How does an antibody grip a surface made mostly of β-strands, where small and greasy side chains lie among charged and polar ones? It has to cover the nonpolar patches while leaving the polar groups either water or a new partner. That is the problem posed by this site on CyaY, the iron-sulfur cluster assembly protein of Azotobacter vinelandii.

The target sequence: MSLTEARFHELIDDLQQNVEDVFEDSDLDVDLENSAGVLSVRFENGSQLILSRQEPLRQLWLAARSGGFHFDYDEAGGRWICDASGDSLGELLARVTLEQIGEELEFPEL

The starting antibody Fv: VH: QVTLVESGGGVVQPGRSLRLSCAFSGFSLSDSAVGVGWIRQAPGKGLEWVAHIYWDDDKYYNPSLKSRFTISRDNSKNTLYLQMNSLRAEDTAVYFCARVTWSNDFLFDYWGQGTTVTVSS VL: DIQMTQSPSFLSASVGDRVSITCKASQDIKRYVAWYQQKPGKAPKLLIYYASYLQSGVPDRFSGSGSGTDFTLTISSLQPEDFATYYCQQYYSYPWTFGQGTKLEIK

Structure prediction before any mutation:
Amino acid sequence: MSLTEARFHELIDDLQQNVEDVFEDSDLDVDLENSAGVLSVRFENGSQLILSRQEPLRQLWLAARSGGFHFDYDEAGGRWICDASGDSLGELLARVTLEQIGEELEFPEL
Amino acid sequence: QVTLVESGGGVVQPGRSLRLSCAFSGFSLSDSAVGVGWIRQAPGKGLEWVAHIYWDDDKYYNPSLKSRFTISRDNSKNTLYLQMNSLRAEDTAVYFCARVTWSNDFLFDYWGQGTTVTVSS
Amino acid sequence: DIQMTQSPSFLSASVGDRVSITCKASQDIKRYVAWYQQKPGKAPKLLIYYASYLQSGVPDRFSGSGSGTDFTLTISSLQPEDFATYYCQQYYSYPWTFGQGTKLEIK
């Protein structure tokens, strides 16, 4: 079942809010910006995560220090899954955050 | 306007070293989610990725070159460097400097015109 | 290392023709392919990324398709300025590797 445009944007809005909540609830000193549907997380060491939406493919894109990652929504599992690795968005966010700032964070099922 | 200008190429003998520079403008490596790198092209041949460096100093190398080539940057001068040691005839190529950014999936969107390195005895 | 094999190596066509260039990866690379155009004496120019996304400023007569191992660059109506060599590139895993190139000549 393919995502409608409206459902796609609802899912992206929800995941971006969940990511913001994780960082806001942490003790980390981060700069969060959500502008034009793109969420930017800037860490104190200057590194960054960028979460953007790619409507034509119904994908979430994550830009991290190690590269760009592309996620499809798995309706059955209720999660975003990386097309290259099969990792969930939550798993990959935890990994890239640990790589970039040395902090272990837990992300919800994303 | 984004520009990149390479320099430092020339004719050198095998076994010698050479340092290439790339002066860029229209962006800064202190900005988020950008990087710069080197791609080379031997005469009449295709493209070969050499190395790139991100704004946070994270570096990636072609494994075949990593032992001899070092990428570095000077943010105060908006300049990228490639130190090439123990040069060989097969290193003869045009060396391009190019930018990557998140908005094009970290692919090389702006290129300089290249500088030519010739390694011959 | 992932090999990228382009075909044909050489292509001759007329202005207005529809042309296609293919690229085959030695393993499944999902959609992690880019296409570049290079004119003689010039640096390459990015045309397509993630198999089908058109880079800003590139004419819409260029398009990309494919996934897995087989990818295609298509020019829907060839123009005189499209005479160039075209390269595919995989960025699925390091080292990033390019195809050997396809030289397109205008008849």

Every structure and outcome here is computed; nothing is measured. Binder residues are marked heavy or light, and numbering runs sequentially along each chain.

Is the light Y50→I variant worth pursuing for binding?

Prediction: No, it binds far worse. This CDR-L2 tyrosine lies against target L57, Q59, W61 and H70 and hydrogen-bonds to Q59 and D83. Isoleucine has neither ring nor hydroxyl, which may be why no reliable pose emerges. We keep the starting Fv as the working design.

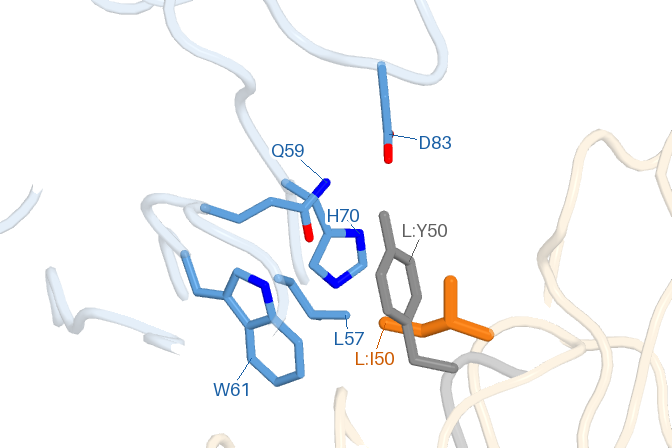
Light Y50→I beside target L57, Q59, W61, H70 and D83, with the old side chain gray, the new one orange and the target's residues blue. Only one of the repeated predictions is pictured each time, with dashes for its possible hydrogen bonds; the text follows the consensus of the predictions, so the two can differ.

Which better describes the heavy V100→I variant: stronger than the working design, or weaker?

Prediction: Neither; it binds about equally. Neither residue makes steady target contact from this CDR-H3 position. Elsewhere, heavy D31 gains a salt bridge to target R42 while heavy D58 stops resting on target R65. The edit is set aside.

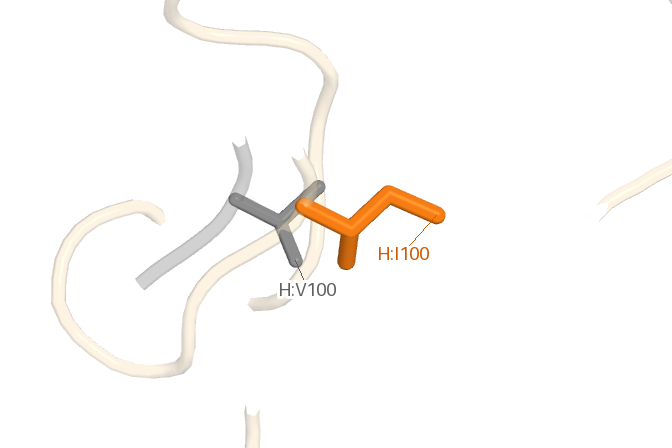
Heavy V100→I, with no target residue near enough to draw.

Following heavy D31→T/V100→I, how does the binder compare with the working design?

Prediction: It binds comparably. In CDR-H1, heavy T31 makes a backbone hydrogen bond with target R42, where aspartate had no steady partner, but light K30 and Y92 slip off target A84. The working design stands.

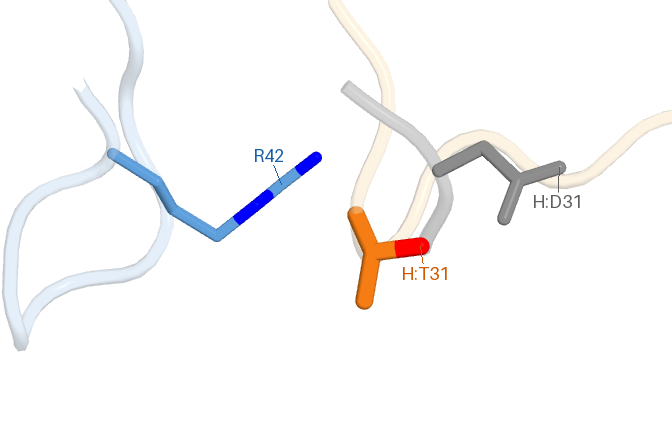
Heavy D31→T beside target R42.

Should the heavy D56→E variant bind worse than the working design?

Prediction: No, it should bind far better, and we carry it forward. The CDR-H2 aspartate forms a salt bridge with target R65, yet the longer glutamate holds no steady contact in this model. Meanwhile heavy S32 gains contact with target S47 and a hydrogen bond to the Q48 backbone, and heavy W102 reaches target A63. Perhaps the neighbouring loops settle better, but the contacts do not explain so large a gain.

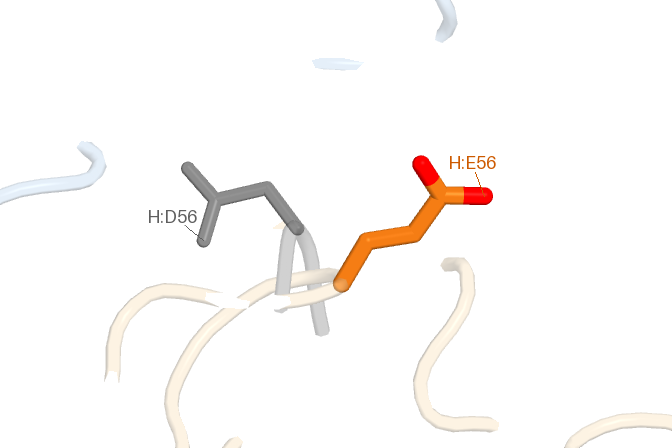
Heavy D56→E, with the old binder laid onto the new pose and no target residue close enough to draw.

Does heavy S30→L/S32→Y/W55→L with light R31→Y/Y32→V reduce affinity?

Prediction: Yes, affinity seems to fall sharply, so we drop the set. The pose becomes uncertain. Before the step, heavy S32 and W55 lie along target S47, and light Y32 hydrogen-bonds to target H70 and D83. Crowding at the serine or loss of either ring could be responsible.

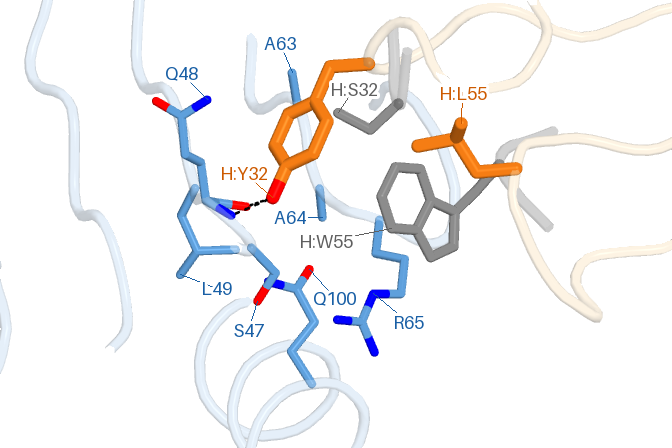
Heavy S32→Y/W55→L near target S47, Q48 and R65, with the old binder laid onto the new pose.

Is heavy H52→L/S64→A/V100→I/T101→Y with light Y94→T worth pursuing?

Prediction: Yes, it binds slightly better and becomes the working design. None of these positions touches the target steadily, before or after, and heavy W102 loses target A63. The effect may be indirect, and no single edit can claim it.

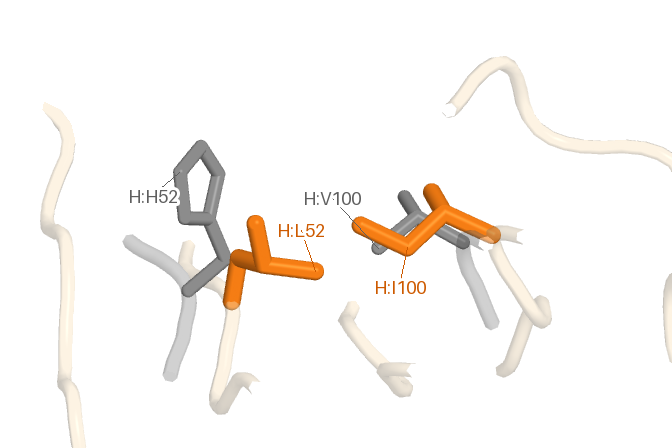
Heavy H52→L/V100→I, with no target residue within drawing range.

Is the heavy D31→T/L52→H/S103→Q variant a stronger binder than the working design, or a weaker one?

Prediction: A weaker one, so we leave it. Heavy D31 by now hydrogen-bonds to target Q48, and threonine here loses that bond. The other two positions make no steady contact, while heavy W55 shifts from target R65 toward G46. The lost bond is a plausible cost, though it is not isolated.

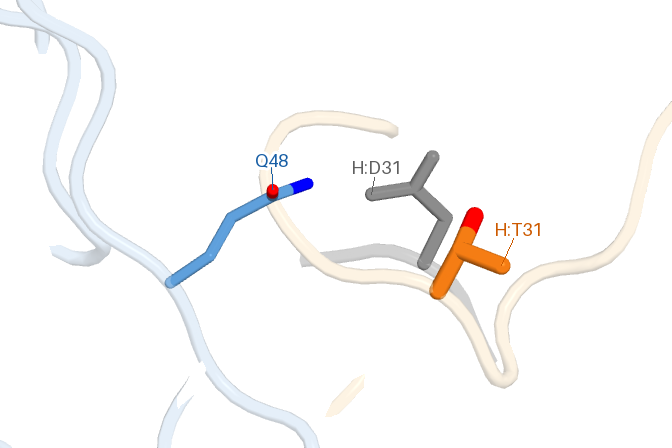
Heavy D31→T beside target Q48.

Following heavy W102→I with light Y53→L, how does binding compare?

Prediction: It is worse, and both aromatics stay. Heavy I102 keeps target I50 but trades V38 for A63. Light L53 keeps target L57 and W61 but gives up Q54 and P56. Smaller aliphatic side chains probably cover these patches less well than broad rings, although either edit could dominate.

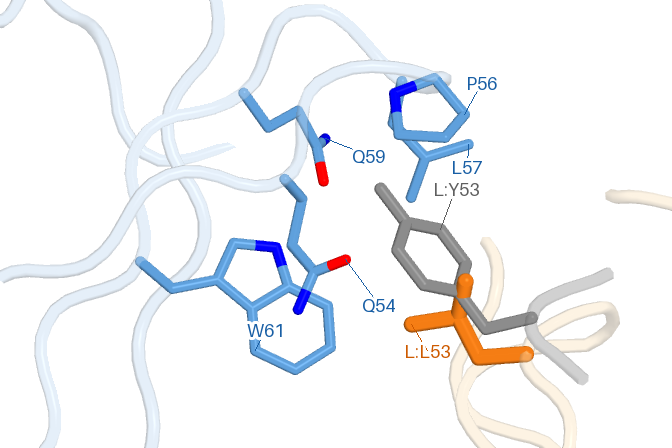
Light Y53→L among target Q54, P56, L57, Q59 and W61.

Should we expect heavy D31→T/A33→V to bind worse?

Prediction: No, about the same. Heavy V33 presses on target Q48 and I50, which alanine only grazes, while heavy T31 touches target Q48 without aspartate's hydrogen bond. Gain and loss may cancel, and the pair is not adopted.

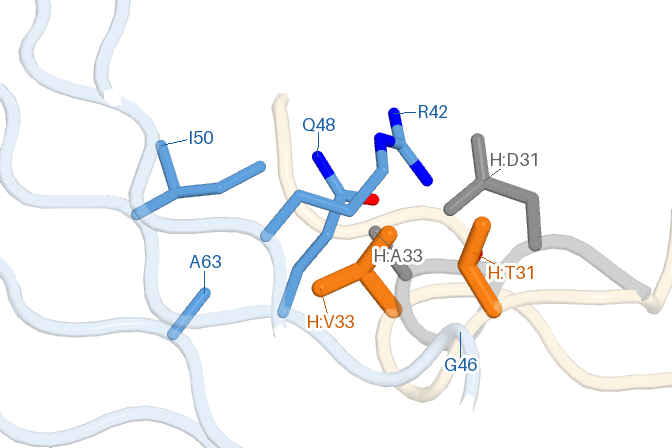
Heavy D31→T/A33→V with target R42, G46, Q48, I50 and A63.

Does heavy D31→T/W55→F reduce affinity?

Prediction: No, affinity seems to rise slightly, and we keep both edits. This time heavy T31 preserves the hydrogen bond to target Q48. Heavy F55 retains tryptophan's contacts with target S47 and R65 and adds G46, whose lack of a side chain may let a ring lie close.

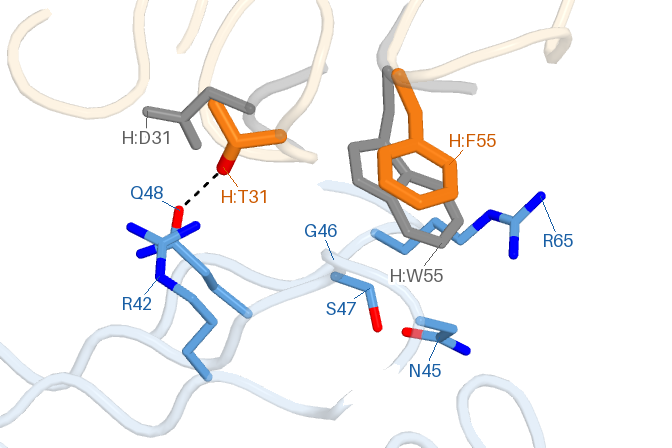
Heavy D31→T/W55→F with target R42, N45, G46, S47, Q48 and R65.

Is heavy S32→Q/Y54→E/F55→E with light K30→L/R31→D worth pursuing?

Prediction: No, it binds far worse and is discarded. No dependable pose is found. In the working design, heavy Y54 and F55 both lean on target R65, heavy Y54 hydrogen-bonds to the target A64 backbone, and light R31 touches target L57. Carboxylates are costly to bury and may replace that packing poorly, even near an arginine.

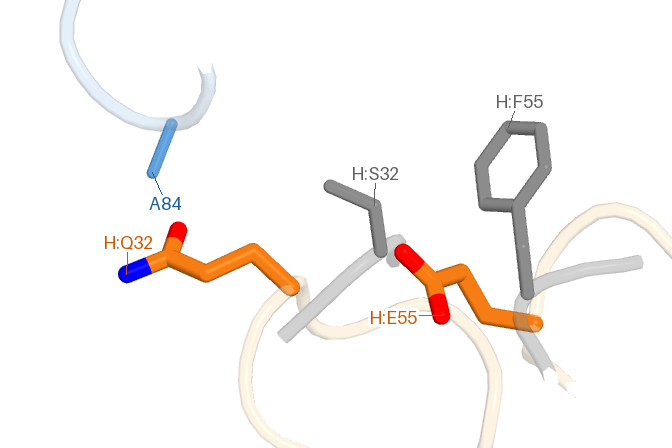
Heavy S32→Q/F55→E with target A84, the old binder laid onto the new pose.

Which describes heavy Y54→E/D105→H with light Y32→M/Y53→F: stronger or weaker?

Prediction: Much weaker, so the working design stands. The step replaces two hydrogen-bond partners of target H70, heavy D105 and light Y32, along with the heavy Y54 ring beside target R65. Those losses are likely suspects, but the new pose is too uncertain to read.

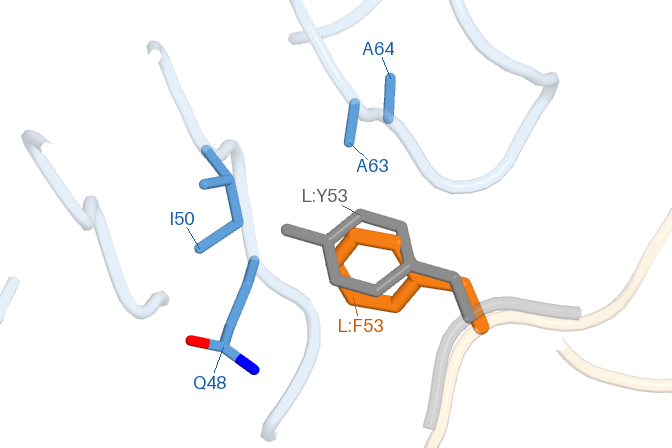
Light Y53→F with target Q48, I50, A63 and A64, the old binder laid onto the new pose.

Following heavy A33→V/L52→H/F55→W/Y101→T/S103→Q, how does the binder compare?

Prediction: It binds slightly better, and the set goes forward. Heavy V33 now rests on target A63, whereas alanine only brushed Q48 and I50. Restored heavy W55 touches just target G46, while heavy E56 and W102 pick up target R65 and A63, respectively. The other edited positions make no steady contact. Closer packing around target A63 may help, but the credit belongs to the group.

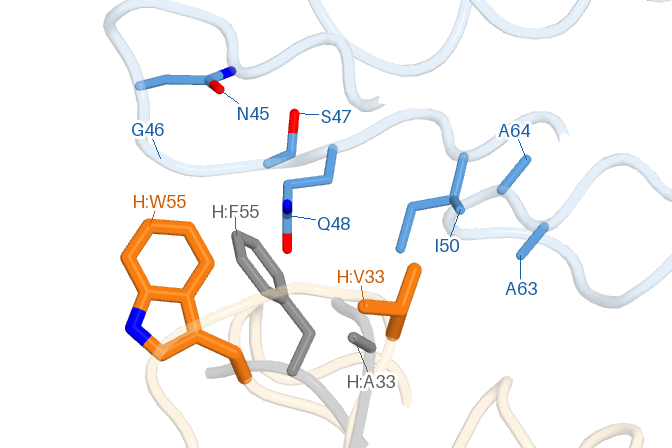
Heavy A33→V/F55→W near target G46, S47, Q48, I50 and A63.

Should heavy T31→D/H52→V/W55→Y bind worse than the working design?

Prediction: Yes, worse, so we pass it over. Heavy D31 exchanges threonine's bond to target Q48 for a backbone hydrogen bond with R42, heavy Y55 bonds to the target G46 backbone, and heavy position 52 still has no steady contact. Heavy S32, however, loses its hold on target S47 and the Q48 backbone, which may outweigh the new bonds.

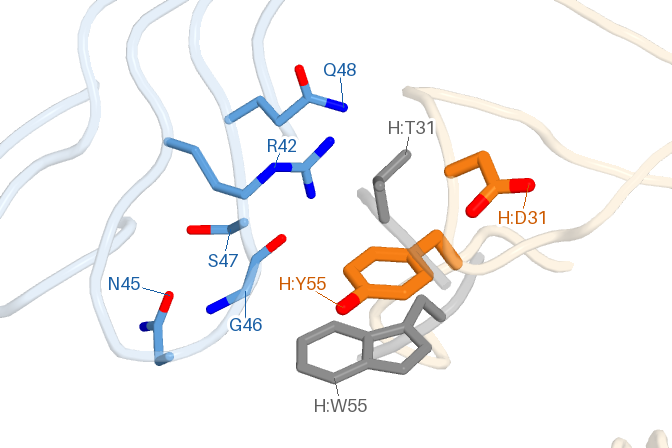
Heavy T31→D/W55→Y with target R42, N45, G46, S47 and Q48.

Does heavy V33→A with light S93→Y reduce affinity?

Prediction: Yes, affinity seems to drop steeply, and neither edit is kept. Heavy A33 loses valine's contact with target A63, and heavy S32 again lets go of target S47 and Q48. Light position 93 has no steady contact either way. Since earlier working designs tolerate the alanine, we cannot assume it explains the whole drop.

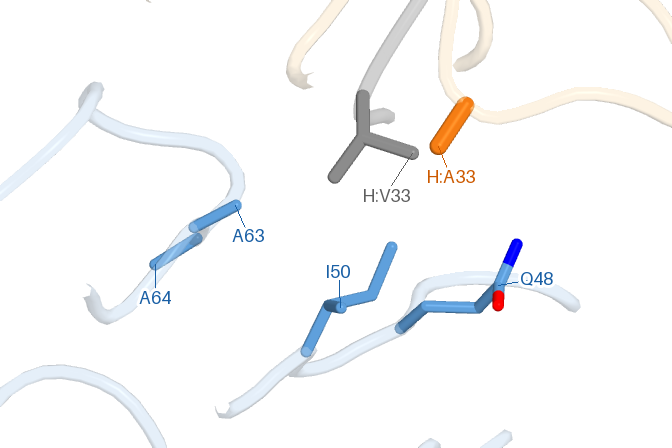
Heavy V33→A beside target Q48, I50, A63 and A64.

Is heavy W55→Y with light Y53→F worth pursuing?

Prediction: No, it binds worse and is not kept. Heavy Y55 adds hydrogen bonds to the backbone of target N45 and S47, but heavy E56 loses its packing against target R65. Light F53 holds target Q54, L57 and W61 but misses P56. The added bonds apparently do not repay the lost packing.

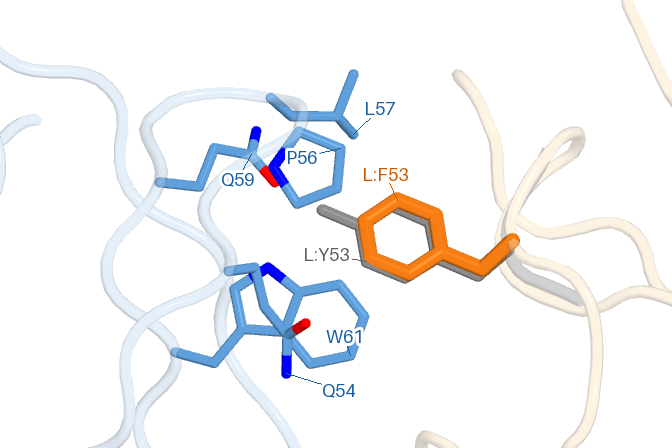
Light Y53→F among target Q54, P56, L57, Q59 and W61.

The best design overall, predicted to bind far better than the start, carries heavy D31→T/A33→V/D56→E/S64→A/V100→I/S103→Q and light Y94→T.

Its sequence: VH: QVTLVESGGGVVQPGRSLRLSCAFSGFSLSTSVVGVGWIRQAPGKGLEWVAHIYWEDDKYYNPALKSRFTISRDNSKNTLYLQMNSLRAEDTAVYFCARITWQNDFLFDYWGQGTTVTVSS VL: DIQMTQSPSFLSASVGDRVSITCKASQDIKRYVAWYQQKPGKAPKLLIYYASYLQSGVPDRFSGSGSGTDFTLTISSLQPEDFATYYCQQYYSTPWTFGQGTKLEIK

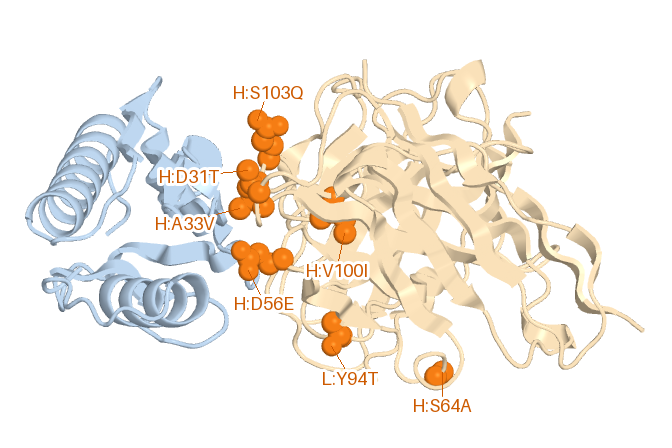
The final complex, with the target pale blue, the binder pale orange and side chains that differ from the start as orange spheres.

So what does this target want? The predictions favor light-chain aromatics around target L57, W61 and H70. Light Y50 has the clearest support, with light Y32, Y49 and Y53 alongside it. Light Y32 and Y50 also hydrogen-bond to target D83, and heavy D105 to target H70. Over target I50, A63 and G67, the favored design spreads hydrophobic heavy V33, W102 and F106.

Near target G46 to Q48 and R65, the predictions favor a hydrogen-bonding side chain at heavy 31, the small heavy S32 against the backbone, and tryptophan or phenylalanine at heavy 55. Glutamate at heavy 56 gives the only large predicted gain, and in the final model it joins heavy D58 in salt bridges to target R65. The predictions argue against trading interface rings for aliphatic or acidic side chains, and against adding hydrogen bonds at the expense of existing contacts, though most of that evidence comes from edits made together.